# Fitting a nanobody to an SH3 domain-containing protein

How do you cover a surface that is both oily and polar? That is the problem posed by our target, an SH3 domain-containing protein from Hyphomicrobiales. Its site mixes methionines, prolines and an isoleucine with a tyrosine, an aspartate and exposed backbone. Burying hydrocarbon is generally favorable, but a polar group stripped of water needs a new partner.

Here is the target: MKTRMVWLGVLIASPLFSHTAQAACREPQTGTNAAPLFSPPLAMVVTGAGRLPFYTAPDSHCAMKAVFVIPNDQLIAYAQTNSGWASVMYTNPKTGKDISGWVKAARLKTSGTMGPQQ

And here is our starting nanobody: EVQLVESGGGLVQAGGSLRLFCAASGFDFSGAIFAWLRQAPGKRREWVAMISGSGRAHYADSVKDRFTISRDNAKNTVSLQMNSLKPEDTAIYFCAALDGGGGLFDGDYDHWGQGTQVTVSS

Co-folded model of the target and the binder:
Amino acid sequence: MKTRMVWLGVLIASPLFSHTAQAACREPQTGTNAAPLFSPPLAMVVTGAGRLPFYTAPDSHCAMKAVFVIPNDQLIAYAQTNSGWASVMYTNPKTGKDISGWVKAARLKTSGTMGPQQ
Amino acid sequence: EVQLVESGGGLVQAGGSLRLFCAASGFDFSGAIFAWLRQAPGKRREWVAMISGSGRAHYADSVKDRFTISRDNAKNTVSLQMNSLKPEDTAIYFCAALDGGGGLFDGDYDHWGQGTQVTVSS
């Protein structure tokens, strides 16, 4: 009886090299070439349809859970990235409570300025 | 009656510091957004700084890293710490407020102070 050694090759699929997409949602410094300031800040209105989510950083992985505005809500915008994100604040007109964060700028339209234009 | 009253202005040498105060009354301070604006002689009024009800601050490029806006909800005061002052900072400084009612559609503030003079000599 010749015992043949059967080589059982376990094919372990190597995991694709992946970085943790959620490592840090750090708010970038504004007033840089990448995120220039509005001077003065802009009054803006939410356009289009559906909810406009808030993000802790200008990155689609950084959504704030259950934090959003709706069409015709008004925002103050302080800066915008070259990649189409705006740094904004919403103040609830009934309560005076505010929320700050980042939103997709394509959903915003300028309605005025928060001081005289320079 | 709503009032915003600025104080702390004066004459200072370049490189010096001043602290401005804005005392607010007659509306809900804690929910209001406050701003400082300034008007130099012969110039248009310009926005300087803004602070939200939760205390988040924003600044014009010309004053960023030199000025600090803050609020004290217990005293109903807003302040502007101005460091490293330059002759270009010479202006009347105004406190302004949005009290949540209706300023954003027209980009106007709901309330204004009378202003305080800051003069920076070279």

Numbering runs sequentially along each chain, without an antibody scheme. Structures and outcomes are computed, not measured: each verdict reflects how a predictive model scores the interface. Every trial makes one or more swaps in the best design so far, the template, and is compared with it.

## Trial 1: L98→A

We begin in CDR3 with L98→A, and predicted affinity falls sharply. The binder's leucine rests against target M114, whereas the alanine variant cannot be placed with confidence. Shortening the side chain probably removes hydrophobic support that this template needs.

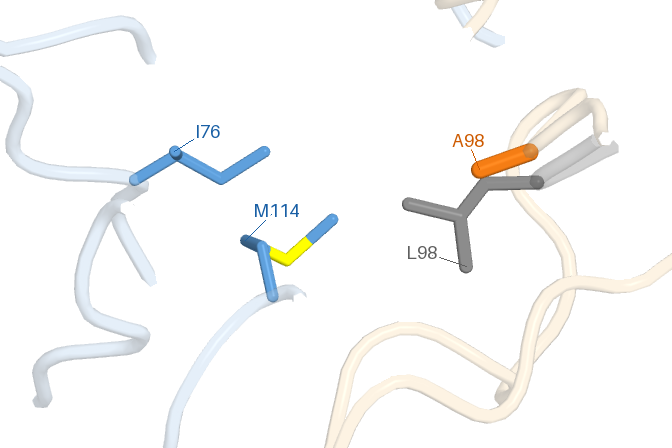
L98→A beside target I76 and M114, with the old side chain gray, the new one orange and target residues blue. Only one of the repeated predictions is pictured each time, with dashes for its possible hydrogen bonds; the text follows the consensus of the predictions, so the two can differ.

## Trial 2: S54→R/F105→S

Pairing S54→R in CDR2 with F105→S in CDR3 gives a design predicted to bind worse. Binder S54 hydrogen-bonds to target D98 through both backbone and side chain; arginine only grazes it. Serine at 105 also gives up the ring's contact with target Q74. Either loss could matter.

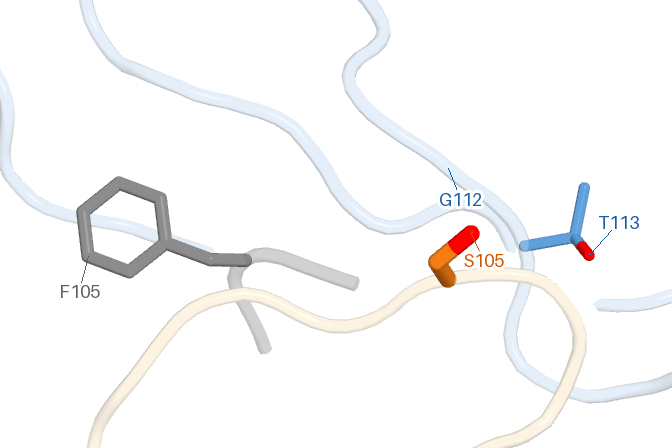
F105→S near target G112 and T113, with the old binder laid onto the new pose.

## Trial 3: S52→E/L98→R

With S52→E in CDR2 and L98→R in CDR3, computed binding goes far down. Glutamate gains a hydrogen bond to target Y78, but replaces serine's bond to target D98 with a close approach of negative charges. Arginine, meanwhile, abandons target M114. Repulsion and lost packing may both contribute.

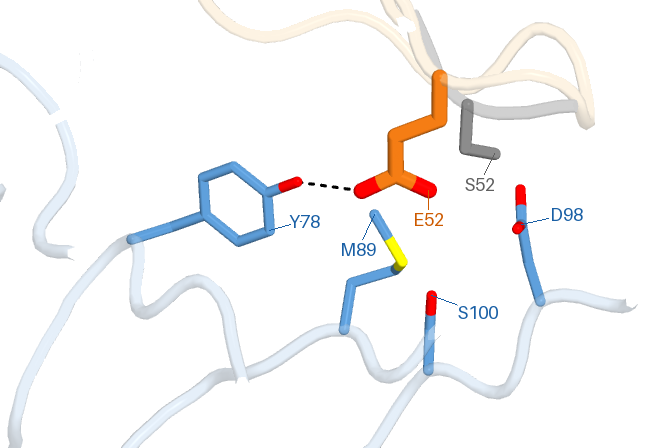
S52→E among target Y78, M89, D98 and S100.

## Trial 4: G53→R

The CDR2 swap G53→R is inferior by the score. Arginine keeps glycine's backbone bond to target D98 and adds hydrogen bonds to target T91 and the G96 backbone. But look next door: binder S54 loses its side-chain bond to D98. The additions may not repay that disturbance.

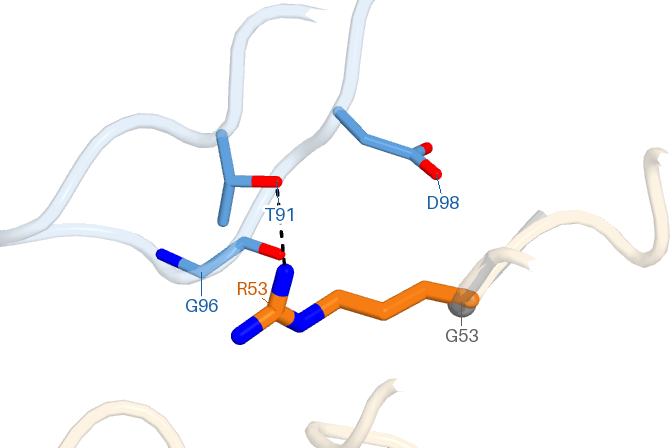
G53→R with target T91, G96 and D98.

## Trial 5: I33→D/G107→N

Next come I33→D in CDR1 and G107→N in CDR3, and predicted affinity falls steeply. In the template, I33 lies against target M89 and G107 skims target residues 113 to 115. The variant has no reliable placement, so blaming the new charge beside methionine is only a guess.

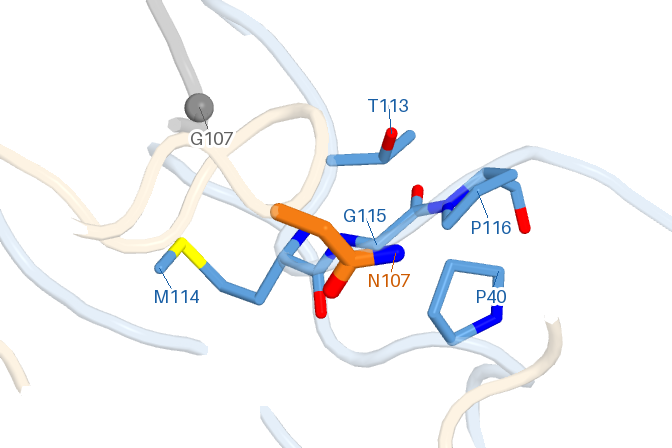
G107→N near target T113, M114 and G115, with the variant laid onto the earlier design's pose.

## Trial 6: G31→K/H58→M

G31→K in CDR1 and H58→M in CDR2 leave computed binding about level. Where glycine brushes target G96, lysine lies along target T95 and G96 and bonds to the K94 backbone. Methionine, like histidine, leans on target Y78. The added contacts bring no clear benefit, and we keep the template.

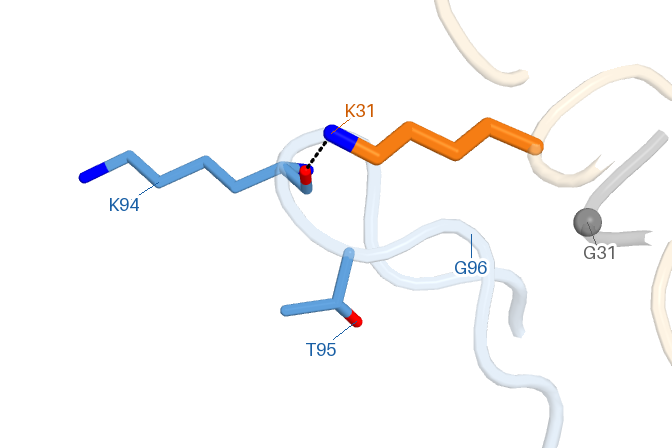
G31→K alongside target K94, T95 and G96.

## Trial 7: G107→R

Alone, G107→R in CDR3 is predicted to bind worse. Glycine lightly touches target T113, M114 and G115; arginine grazes only T113, although binder D61 now meets target L37. Perhaps the long, charged side chain finds no useful partner here.

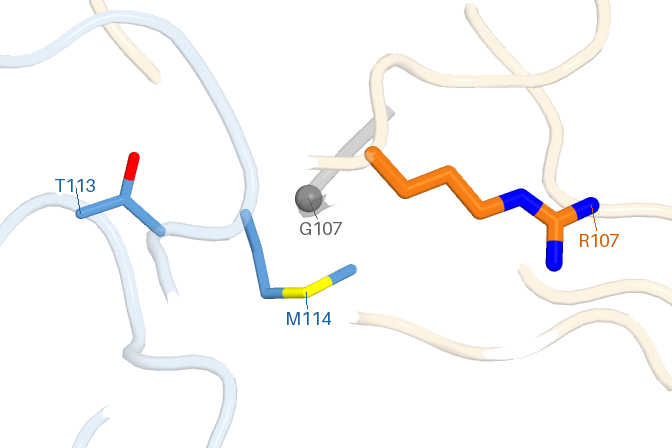
G107→R next to target T113 and M114.

## Trial 8: G53→H/G100→I

Combine G53→H in CDR2 with G100→I in CDR3, and the result is far inferior by the score. Both new side chains reach target T91, and histidine bonds to the target's G96 backbone. However, binder positions 53 and 54 lose their backbone bonds to target D98, again suggesting a disturbed CDR2 turn.

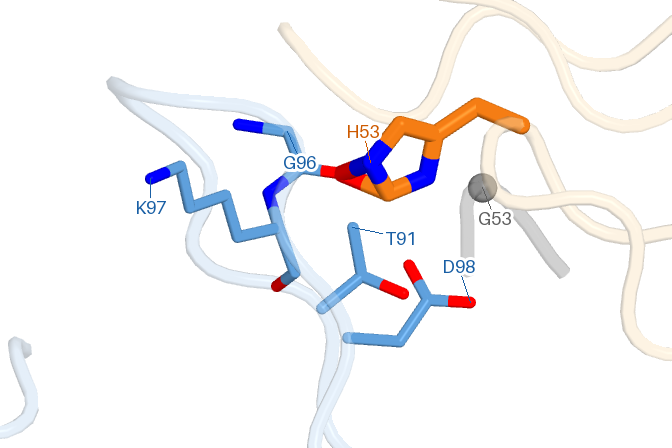
G53→H with target T91, G96, K97 and D98.

## Trial 9: S54→N

Predicted affinity falls with S54→N in CDR2. Asparagine preserves the backbone bond to target D98 and sits against it, but does not replace the bond from serine's hydroxyl. Being polar is apparently not enough; the donor also needs the proper reach.

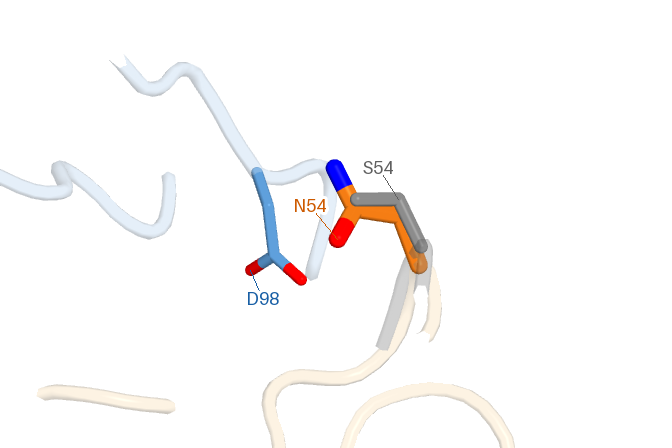
S54→N beside target D98.

## Trial 10: I33→M/S52→L

I33→M in CDR1 with S52→L in CDR2 is predicted to bind much worse. Both original residues touch target M89, and serine also bonds to target D98. Leucine's side chain cannot make that bond, but the variant's placement is too uncertain to show what happens.

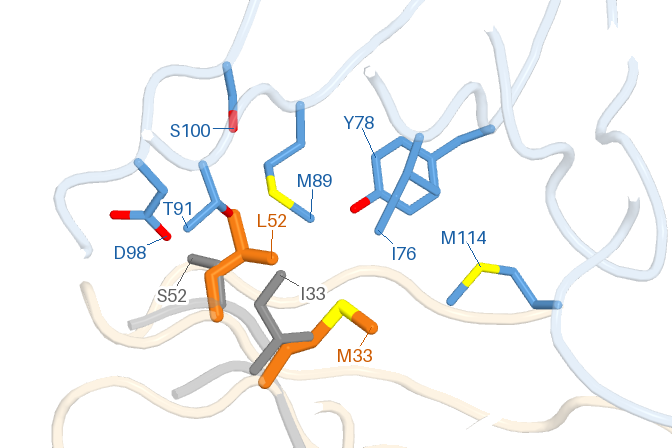
S52→L and I33→M amid target I76, Y78, M89 and D98.

## Trial 11: M50→F/L104→Y

Two aromatic swaps, M50→F in CDR2 and L104→Y in CDR3, send computed binding sharply down. Phenylalanine keeps target I76 and Y78 but trades M114 for P41. Tyrosine keeps target Q74 and lets go of I76. The rigid rings may fit these positions less well, though we cannot separate their effects.

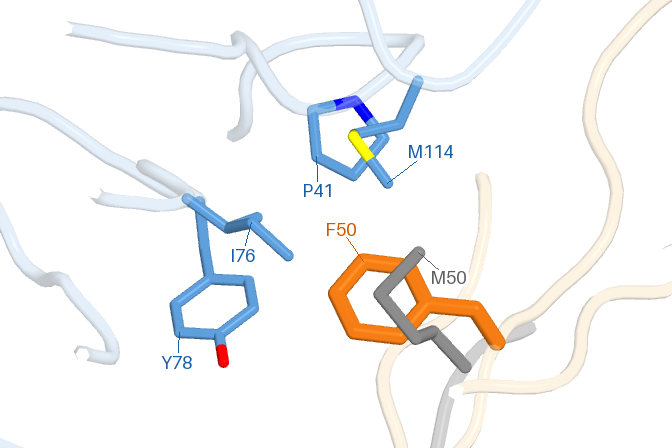
M50→F among target P41, I76, Y78 and M114.

## Trial 12: G53→K/Y59→P

Within CDR2, G53→K/Y59→P proves far inferior by the score. Lysine retains the backbone bond to target D98 and reaches T91, while proline, like tyrosine, hardly touches target L37. Elsewhere, binder S52 leaves target M89. Crowding at the turn or backbone strain from proline could be responsible.

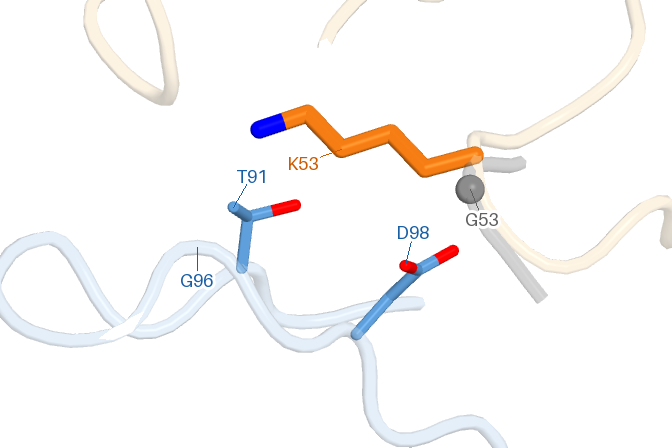
G53→K near target T91, G96 and D98.

## Trial 13: G31→L

With G31→L in CDR1, predicted affinity rises. Leucine settles against target G96, which glycine only brushes, and binder framework residue R44 gains a hydrogen bond to the target's Q117 backbone. Fuller contact at the rim plausibly helps. This design becomes the template.

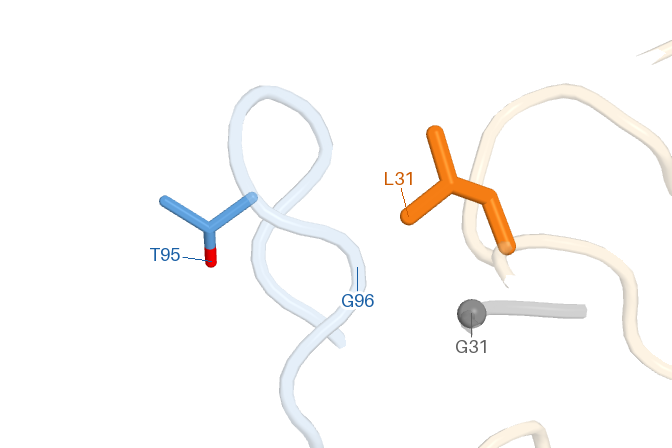
G31→L beside target T95 and G96.

## Trial 14: R56→T/Y109→F

R56→T in CDR2 and Y109→F in CDR3 take computed binding far down. Threonine forfeits arginine's salt bridge to target E27. Phenylalanine still covers target M114 but lacks the hydroxyl that bonds to its backbone. Framework contacts with target Q118 also vanish, so the cost may be spread widely.

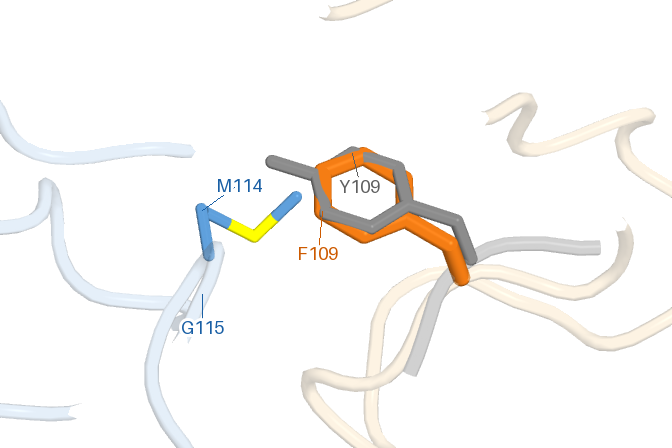
Y109→F with target M114 and G115.

## Trial 15: L31→N/F105→V

The pair L31→N in CDR1 and F105→V in CDR3 is predicted to bind far worse. Asparagine stays on target G96 and adds a bond to the T95 backbone. In this template, F105 touches target A43, T113 and M114, and its backbone bonds to Q74. Valine holds none of these, making it the likelier culprit.

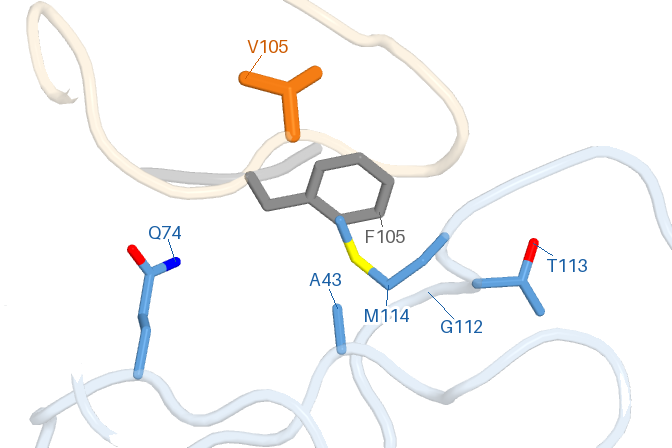
F105→V among target A43, Q74, T113 and M114.

## Trial 16: G100→L/G107→L

Now we make G100→L/G107→L in CDR3, and computed binding goes up. Both glycines scarcely meet the target. Leucine at 100 reaches target T91, and leucine at 107 covers target A43, Q74, L75 and I76. This new burial seems to outweigh contacts lost by binder L31 and I33. Both swaps enter the template.

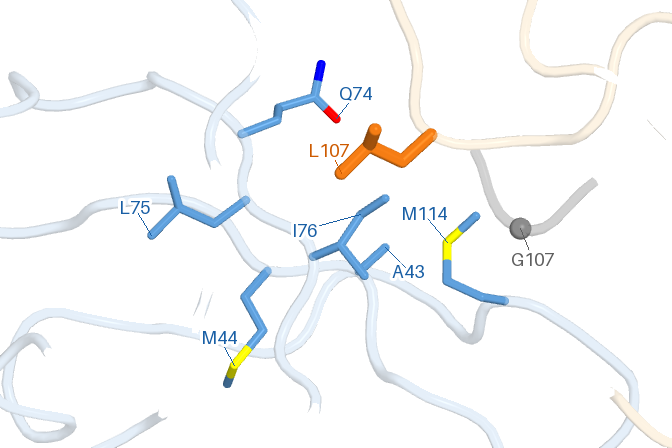
G107→L by target A43, Q74, L75 and I76, with the old binder laid onto the new pose.

## Trial 17: S54→H/F105→M

S54→H in CDR2 with F105→M in CDR3 is inferior by the score. Histidine turns to target G96 and K97, surrendering serine's bonds to D98. Methionine keeps the backbone bond to target Q74 and contact with P93, but shifts its other packing from Q74 to T91. Losing the aspartate bonds is a plausible cause.

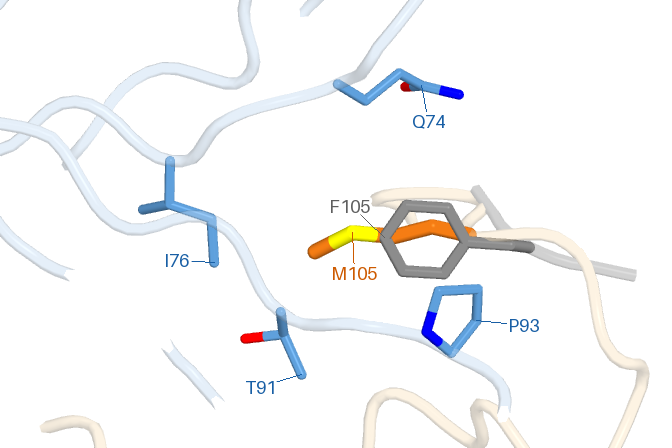
F105→M with target Q74, I76, T91 and P93.

## Trial 18: M50→D/L107→F

M50→D in CDR2 with L107→F in CDR3 is superior by the score. Aspartate gives up methionine's contacts with target I76 and M114 but hydrogen-bonds to Y78. Phenylalanine keeps leucine's patch and extends to target M114. Binder W47 now touches target Y78 and M114, while binder L98 leaves M114. The rings may be taking over the hydrophobic work, freeing position 50 for a polar role. We carry both swaps forward.

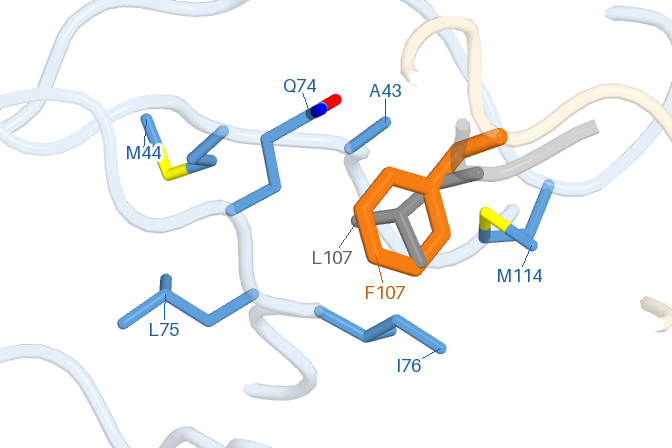
L107→F among target A43, Q74, L75, I76 and M114.

## Trial 19: S52→R

With S52→R in CDR2, predicted affinity falls a long way. Arginine bonds to target Y78 and T91 but loses serine's hydrogen bond to D98, forming no salt bridge in return. Binder W47 also slips off target M114. Small size appears to matter more here than complementary charge.

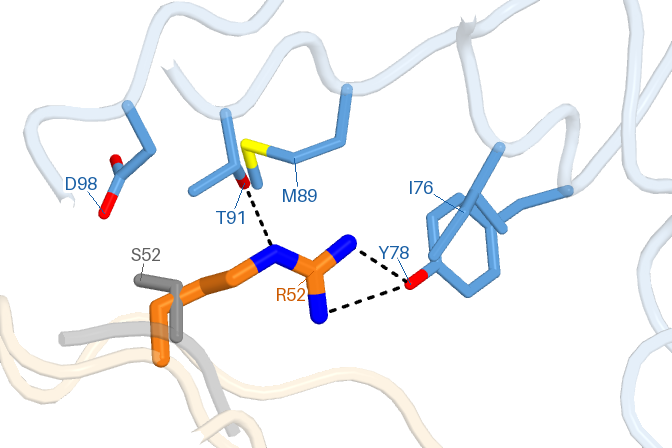
S52→R amid target Y78, M89, T91 and D98.

## The resulting design: G31→L/M50→D/G100→L/G107→F

Our best design comes from trial 18. Its modelled interface is confident, and it is predicted to bind far better than the starting nanobody.

Here is its sequence: EVQLVESGGGLVQAGGSLRLFCAASGFDFSLAIFAWLRQAPGKRREWVADISGSGRAHYADSVKDRFTISRDNAKNTVSLQMNSLKPEDTAIYFCAALDLGGGLFDFDYDHWGQGTQVTVSS

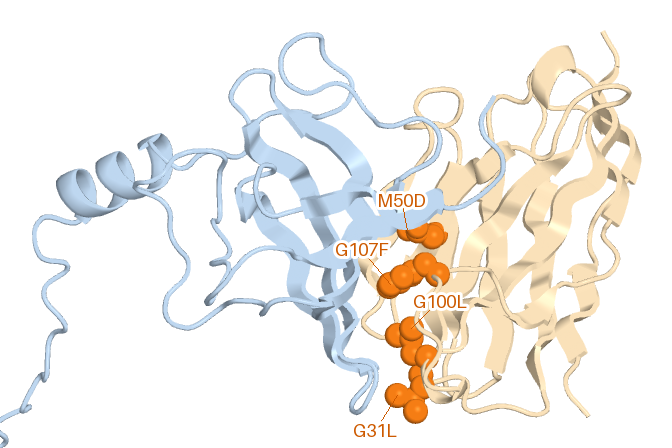
The whole final complex, with the target pale blue, the binder pale orange and side chains that differ from the start as orange spheres.

## What this target wants

Around target D98, the predictions favor a compact CDR2 turn: serines at binder positions 52 and 54 supplying hydrogen bonds, with glycine between them. Every variant enlarging one of these is predicted to bind worse. Nearby, in the final model, binder R56 forms a salt bridge with that aspartate, while binder D50 and H58 hydrogen-bond to target Y78.

Over target A43, I76 and M114, they favor a large hydrophobic side chain at binder position 107, supported by binder W47, F105 and Y109. Leucines at binder positions 31 and 100 suit the target stretch from T91 to G96. Only the gain at 31 is isolated; the others come in pairs.

The predictions discourage arginine at binder position 107, trimming binder L98 in the starting template and, less certainly, replacing binder I33, R56, F105 or Y109. Overall, they favor adding nonpolar contact where the binder only skims the surface, while preserving the hydrogen bonds to the target's aspartate.